The target is killer cell lectin-like receptor subfamily G member 1 from Archelosauria.

Target sequence: MGYDGRCYYFSNGTRNWNESLEFCSSLDASLVIIKTKSDLEIINRYKEHFYYWIGLAKGAEGWRWVDGSPFTNDIITLENEAPNLNCGYLNTEKIVTIACESLRRWICIRDVNPTFGPSRAAS

Starting binder: MTPEEKRIFKEAERVFIRGERLVHQGEDIEEARRELRRLLRFIRENPSLERSIREQERALAAALRKAAR

Backbone model:
């Protein structure tokens, strides 16, 4: 269901982080980014007790969301940091780091056109 | 979930996180196997939580199998 012009996809299967990102891209989407408490509330409503990859990974510049913005601890905290644990998944309350080759469910997000937004025009 | 089931699920969550970390850091694999056995015990003792914990158990077991190679 879309909210505020966004549509979420919660997988039933599992893939590694990069495969999950590629899947989302094939739908013109990306792994989910959590920017607000409202984002988190929507996700928590639908994820139940399962754990999902999100669009957060560690690179040379530290932890960044897949849109390039830096991670901050103001909405949700990051746990379990260690060398080579470079991808983040969402558990009950926190983002947990683990090896990117691990298999998890994943969440895609896509911006849908607003109710009268022309950005998807002709699409 | 009841309050007791929530407490048990959170405990299982901590066990799972620790178990996978042990495996991926190449640390104490036998302790990671003990964590897997704890997840199996949580499932056996709490049938109402089985669906919630089984995925964690499978993920840790898979990590342990890969590490054994």
């Amino acid at each position: 269901m879309g909210y505020d012009g966004r549509c979420y996809y919660f997988s039933n299967g599992t893939r590694n982080w990069n495969e999950s990102l590629e899947f989302c891209s094939s739908l013109d989407a990306s792994l989910v980014i959590i920017k607000t408490k409202s984002d988190l509330e929507i996700i928590n409503r639908y994820k139940e007790h399962f754990y999902y990859w999100i669009g957060l990974a560690k690179g040379a510049e530290g932890w960044r969301w897949v849109d390039g913005s830096p991670f901050t601890n103001d909405i949700i905290t990051l746990e379990n940091e260690a060398p080579n644990l470079n991808c983040g998944y969402l558990n009950t309350e926190k983002i947990v780091t683990i090896a990117c080759e691990s298999l998890r469910r994943w969440i895609c997000i896509r911006d849908v056109n607003p109710t009268f937004g022309p950005s998807r025009a002709a699409s | 979930m009841t309050p007791e089931e929530k407490r048990i699920f959170k405990e299982a969550e901590r066990v799972f996180i620790r178990g996978e970390r042990l495996v991926h850091q190449g640390e104490d694999i036998e302790e990671a196997r003990r964590e897997l056995r704890r997840l199996l015990r949580f499932i056996r003792e709490n049938p109402s939580l089985e669906r919630s914990i089984r995925e964690q158990e499978r993920a840790l077991a898979a990590a342990l199998r890969k590490a054994a190679r």

All structures here are computed, so read every effect on binding as a prediction rather than a measurement.

Round 1 makes the binder swap p.Gln56Glu in helix 3, where the glutamine rests against target Tyr51 and hydrogen-bonds to it. Predicted affinity is essentially unchanged, so the starting design remains the baseline. Glutamate keeps the packing without the hydrogen bond, while binder Glu13 changes hydrogen-bond partners, which may compensate.

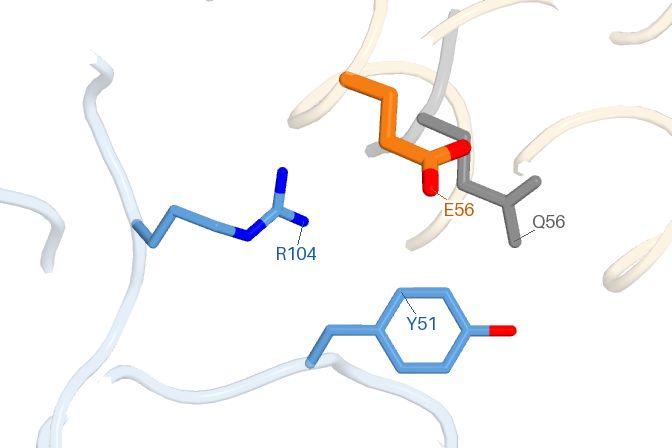
p.Gln56Glu beside target Tyr51 and Arg104, with the old side chain gray, the new one orange and target residues blue. The close-ups each come from a single predicted structure, whose polar contacts are dashed; only those that persist from model to model count as bonds in the text.

Round 2 tries p.Ile17Leu + p.Glu20Phe in helix 1. Ile17 touches target Asn80 and Val96, while Glu20 lies against target Ile98 and forms a salt bridge with Arg104. The pair is predicted to bind worse and is dropped. Leu17 keeps only Val96, Phe20 meets target Ile98, Ala99 and Ser102, and the binder shifts position. The lost salt bridge is a plausible cause, though neither swap is isolated.

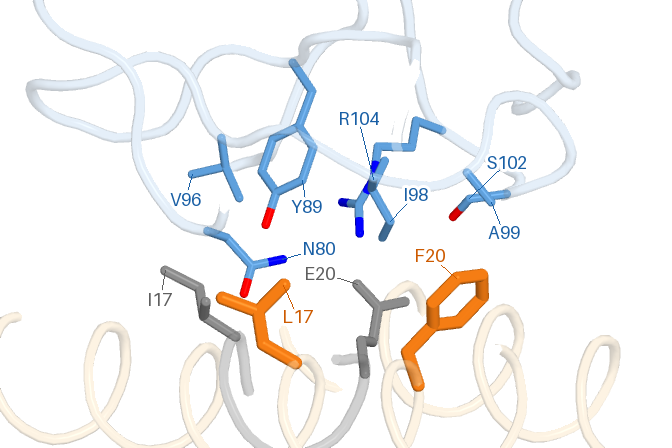
p.Ile17Leu + p.Glu20Phe among target Asn80, Val96, Ile98 and Arg104.

Round 3 is p.Glu55Asn, at a helix 3 glutamate that touches target Phe50 and pairs with target Arg105. Predicted affinity decreases sharply, and Glu55 stays. The variant cannot be placed reliably on the target, so its contacts are unknown, but a shorter, neutral asparagine cannot form that salt bridge.

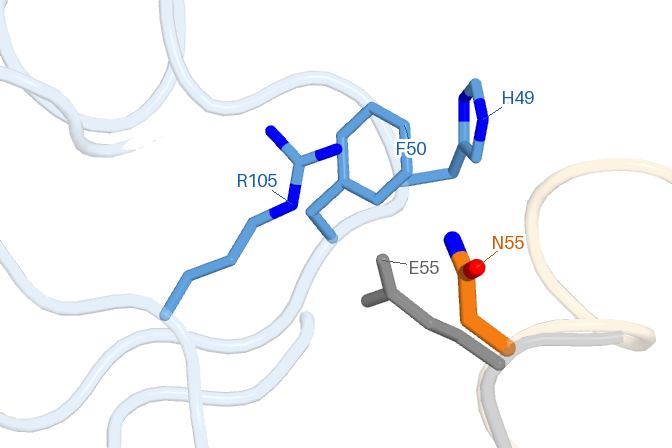
p.Glu55Asn near target His49, Phe50 and Arg105.

Round 4, p.Ile17Glu, replaces the isoleucine lying against target Asn80 and Val96. It is predicted to boost binding and joins the baseline. Glu17 hydrogen-bonds to target Asn91, and binder Phe9 and Glu13 gain packing against target Thr92. These gains apparently outweigh having like charges close together: binder Glu17 near target Glu79, and binder Arg51 near target Arg105.

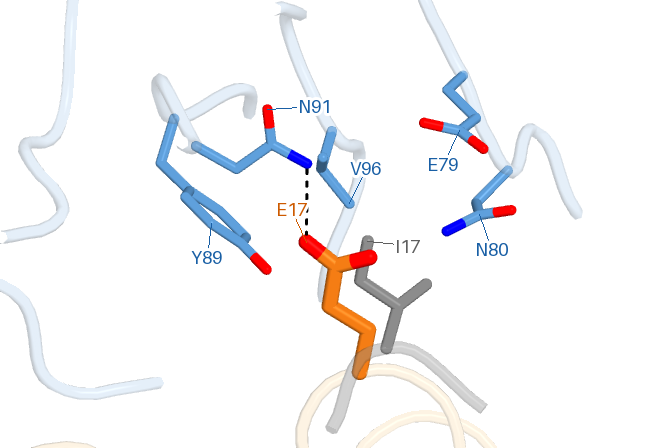
p.Ile17Glu among target Glu79, Asn80, Tyr89, Asn91 and Val96.

Round 5 tests p.Glu13Leu in helix 1, where the glutamate hydrogen-bonds to target Tyr51 and Thr92 and touches Asn91. The swap is predicted to be severely damaging and is discarded. No reliable binding arrangement emerges, probably because leucine's hydrocarbon side chain cannot satisfy this polar patch.

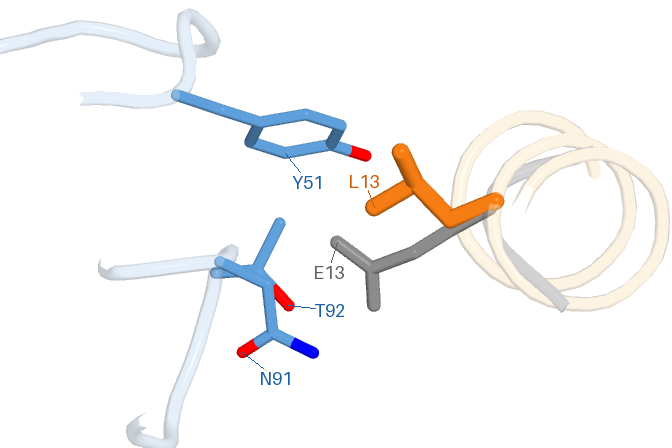
p.Glu13Leu laid onto the baseline pose, with target Tyr51, Asn91 and Thr92.

Round 6 combines p.His24Val + p.Ala62His. His24 in helix 1 touches target Ile98 and Ala99 and hydrogen-bonds to Ser102, while Ala62 in helix 3 has no lasting contact. Predicted affinity increases, and both swaps carry forward. Val24 sits against target Ala99, and His62 reaches target Leu103. Binder Glu17 also gains a hydrogen bond to target Tyr89, and binder Gln25 meets target Leu85. The surfaces may fit more closely, but the credit cannot be divided.

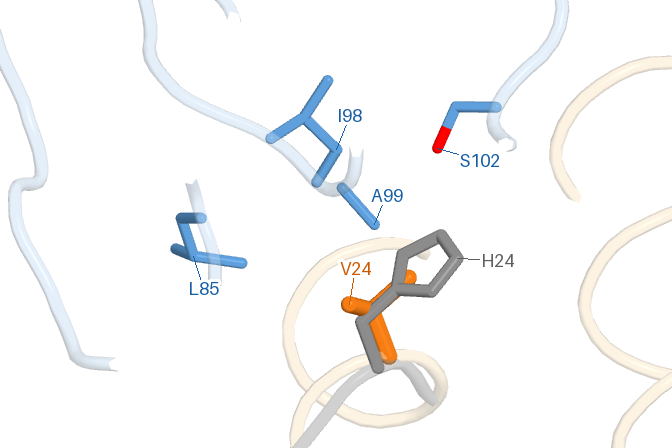
p.His24Val beside target Leu85, Ile98, Ala99 and Ser102.

Round 7 brings p.Lys10Asp + p.His62Arg. Lys10 in helix 1 touches target Thr92 and pairs with Glu93, and His62 leans on target Leu103. This variant is predicted to bind worse, so the baseline holds. Arg62 still reaches Leu103, but Asp10 only grazes Thr92 and has no salt bridge. Reversing the charge near an acidic residue is the likelier culprit, though either swap could contribute.

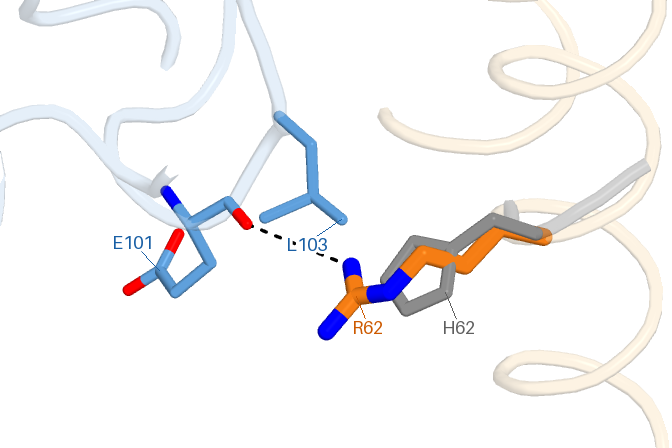
p.His62Arg near target Glu101 and Leu103.

Round 8 makes p.Gly19Ala at a helix 1 position with no consistent target contact. It is predicted to be tolerated without a clear gain, so glycine stays. Alanine generally suits helices better, but it does not engage the target either.

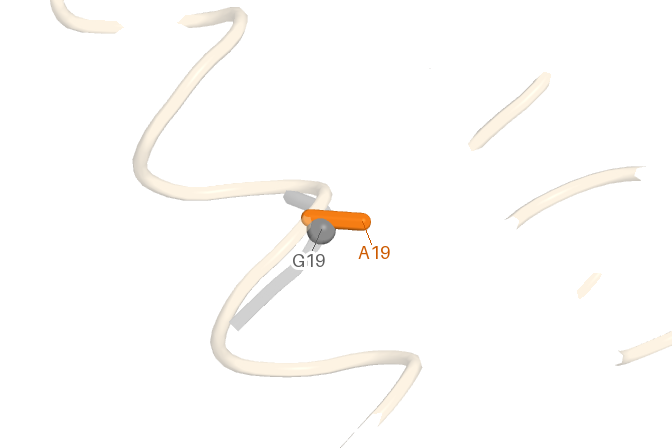
p.Gly19Ala, with no target residue close enough to draw.

Round 9 pairs p.Glu20Asp + p.Ser52Gly. Glu20 contacts target Ile98 and Arg104, while Ser52 in helix 3 brushes target His49 and Phe50. Predicted affinity decreases, and neither swap is kept. Asp20 retains the salt bridge but loses Ile98, and Gly52 skims only Phe50. Side-chain length may matter at position 20, although glycine could also loosen helix 3.

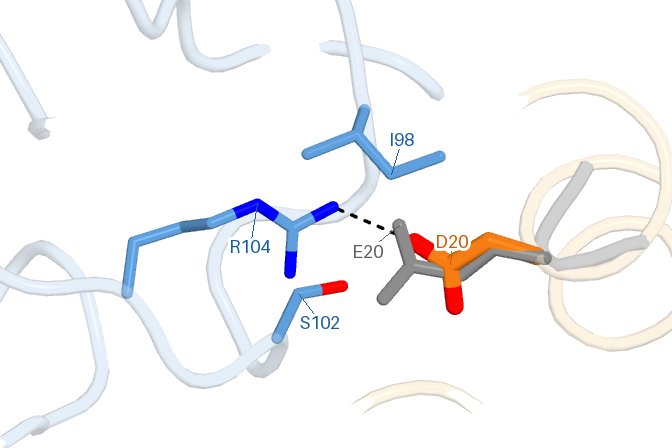
p.Glu20Asp beside target Ile98, Ser102 and Arg104.

Round 10, p.Val24Met, changes the valine resting on target Ala99. It is predicted to diminish binding, so valine remains. Methionine reaches target Leu85, Ile98 and Ala99, but binder Gln25 loses both its contact with Leu85 and its hydrogen bond to the backbone of target Pro83. The longer side chain seems to gain contacts at its neighbor's expense.

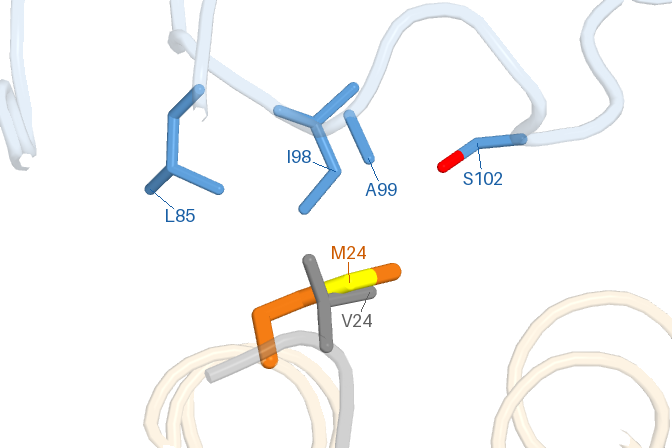
p.Val24Met among target Leu85, Ile98, Ala99 and Ser102.

Round 11 is p.Glu35Arg in helix 2, where the glutamate has no regular partner on the target. Predicted binding hardly moves, and the baseline stands. Arginine finds no partner either, which likely explains why the charge reversal matters so little.

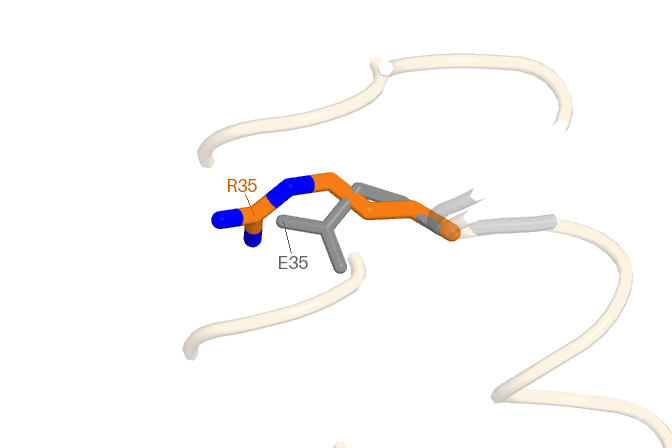
p.Glu35Arg, with no target residue within drawing range.

Round 12 tests p.Met1Lys + p.Glu55Leu. Met1, in the N-terminal loop, touches target His49, and Glu55 engages target Phe50 and Arg105. The combination is predicted to bind far worse and is dropped. Lys1 has no stable contact, and Leu55 keeps only Phe50. Together with round 3, this points to the Arg105 salt bridge, although losing Met1 may add to the cost.

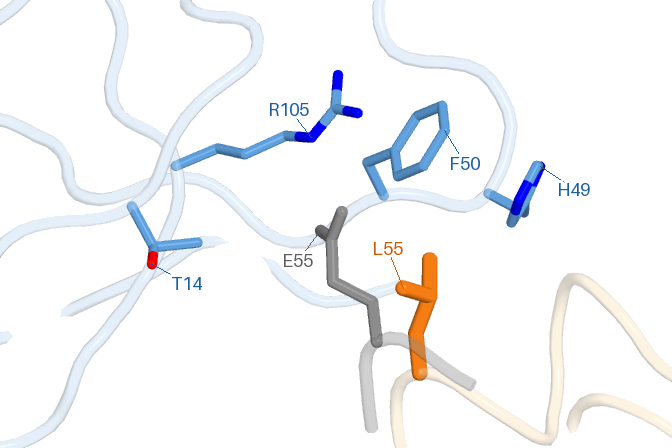
p.Glu55Leu near target His49, Phe50 and Arg105.

Round 13 introduces p.Glu17Tyr + p.Glu20Phe. Glu17 hydrogen-bonds to target Tyr89 and Asn91, and Glu20 meets target Ile98 and Arg104. Predicted affinity decreases steeply, so both glutamates stay. The modeled complex is too uncertain to interpret, but bulky, neutral rings plausibly disrupt the polar pairings along helix 1.

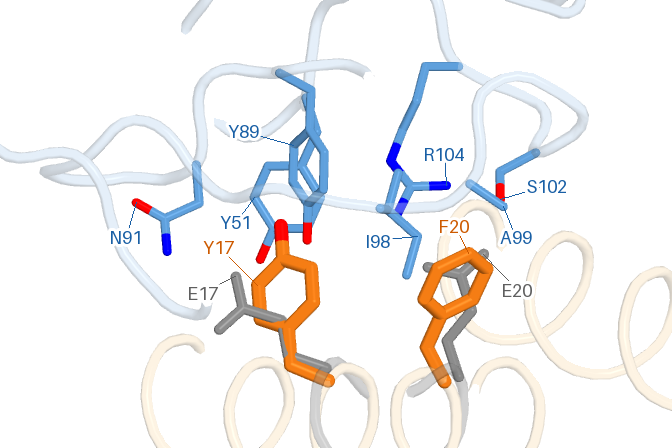
p.Glu17Tyr + p.Glu20Phe laid onto the baseline pose, with target Tyr89, Asn91, Ile98 and Arg104.

Round 14 tries p.Ser52Pro, where serine lightly touches target His49 and Phe50. The predicted effect is neutral, and serine is retained. Proline sits more firmly against both residues, so the contacts alone do not explain the lack of gain.

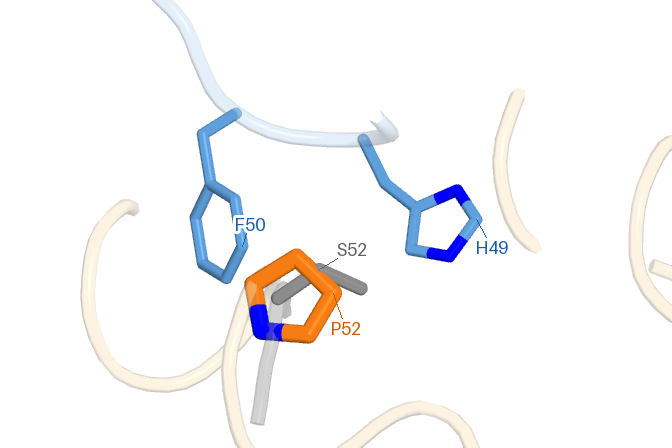
p.Ser52Pro beside target His49 and Phe50.

Round 15, p.Glu20Gln, alters the residue that lies on target Ile98 and pairs with Arg104. This is predicted to be highly damaging, and Glu20 stays. Glutamine keeps Ile98 and hydrogen-bonds to target Ser102, but the salt bridge disappears. Nearby, binder Phe16 loses target Tyr51 and binder Glu17 loses target Tyr89. Since glutamine is about the size of glutamate, this single swap argues that the charge itself matters.

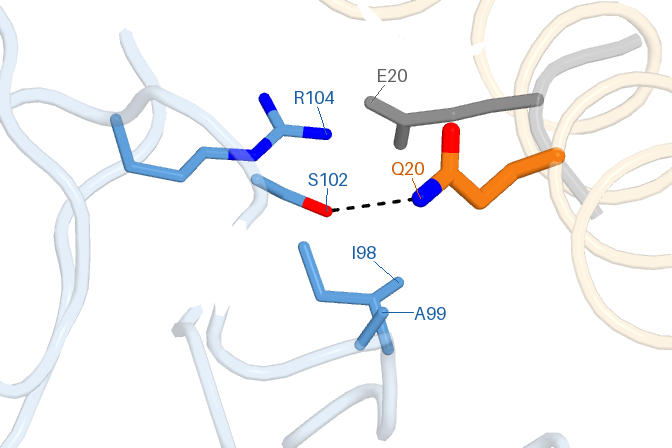
p.Glu20Gln among target Ile98, Ala99, Ser102 and Arg104.

Round 16 makes p.Ala59Leu in helix 3, where alanine only just reaches target Leu103 and Arg104. The swap is predicted to be advantageous and is kept. Leucine packs against both, probably filling space beside Leu103 and the nonpolar stretch of the arginine side chain.

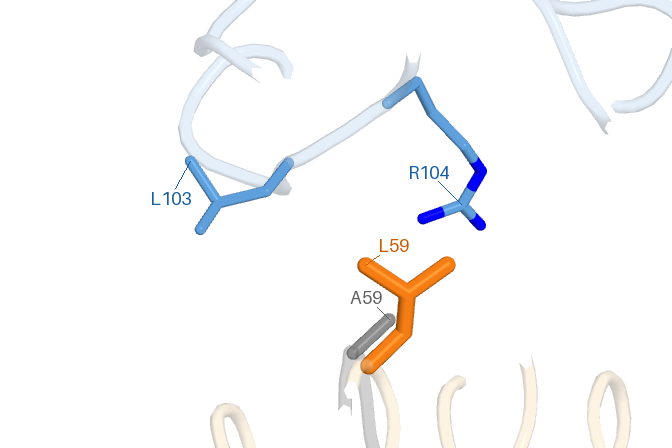
p.Ala59Leu beside target Leu103 and Arg104.

The best design overall carries p.Ile17Glu + p.His24Val + p.Ala59Leu + p.Ala62His. It is predicted to bind far better than the start, with a confidently modeled interface.

Final binder: MTPEEKRIFKEAERVFERGERLVVQGEDIEEARRELRRLLRFIRENPSLERSIREQERLLAHALRKAAR

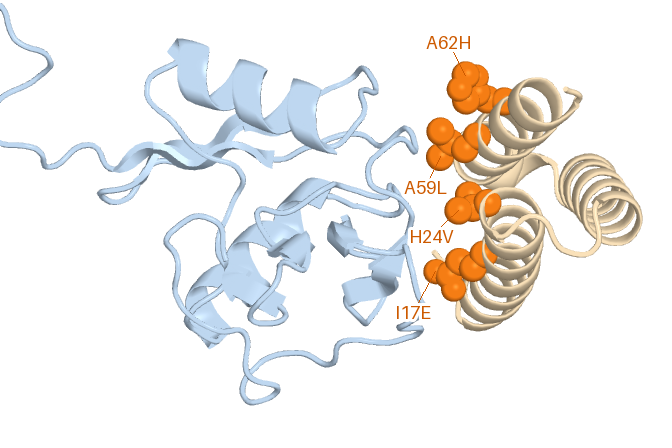
The whole final complex, with the target pale blue, the binder pale orange and side chains that differ from the start as orange spheres.

For this target, the predictions favor an interface on binder helices 1 and 3, anchored by glutamates. Binder Glu20 and Glu55 pair with target Arg104 and Arg105, respectively. Binder Glu13 hydrogen-bonds to target Tyr51 and Thr92, and binder Glu17 to target Tyr89 and Asn91.

Around those anchors, the predictions favor leucine at binder position 59 against target Leu103 and Arg104, and a compact valine at 24 together with histidine at 62. Binder Phe9 and Phe16 also supply packing, though neither is varied.

The things to avoid are neutral replacements for the anchoring glutamates, even ones that preserve packing, and methionine at binder position 24. Shortening Glu20 or making Lys10 acidic also looks unfavorable, though that evidence comes only from paired swaps.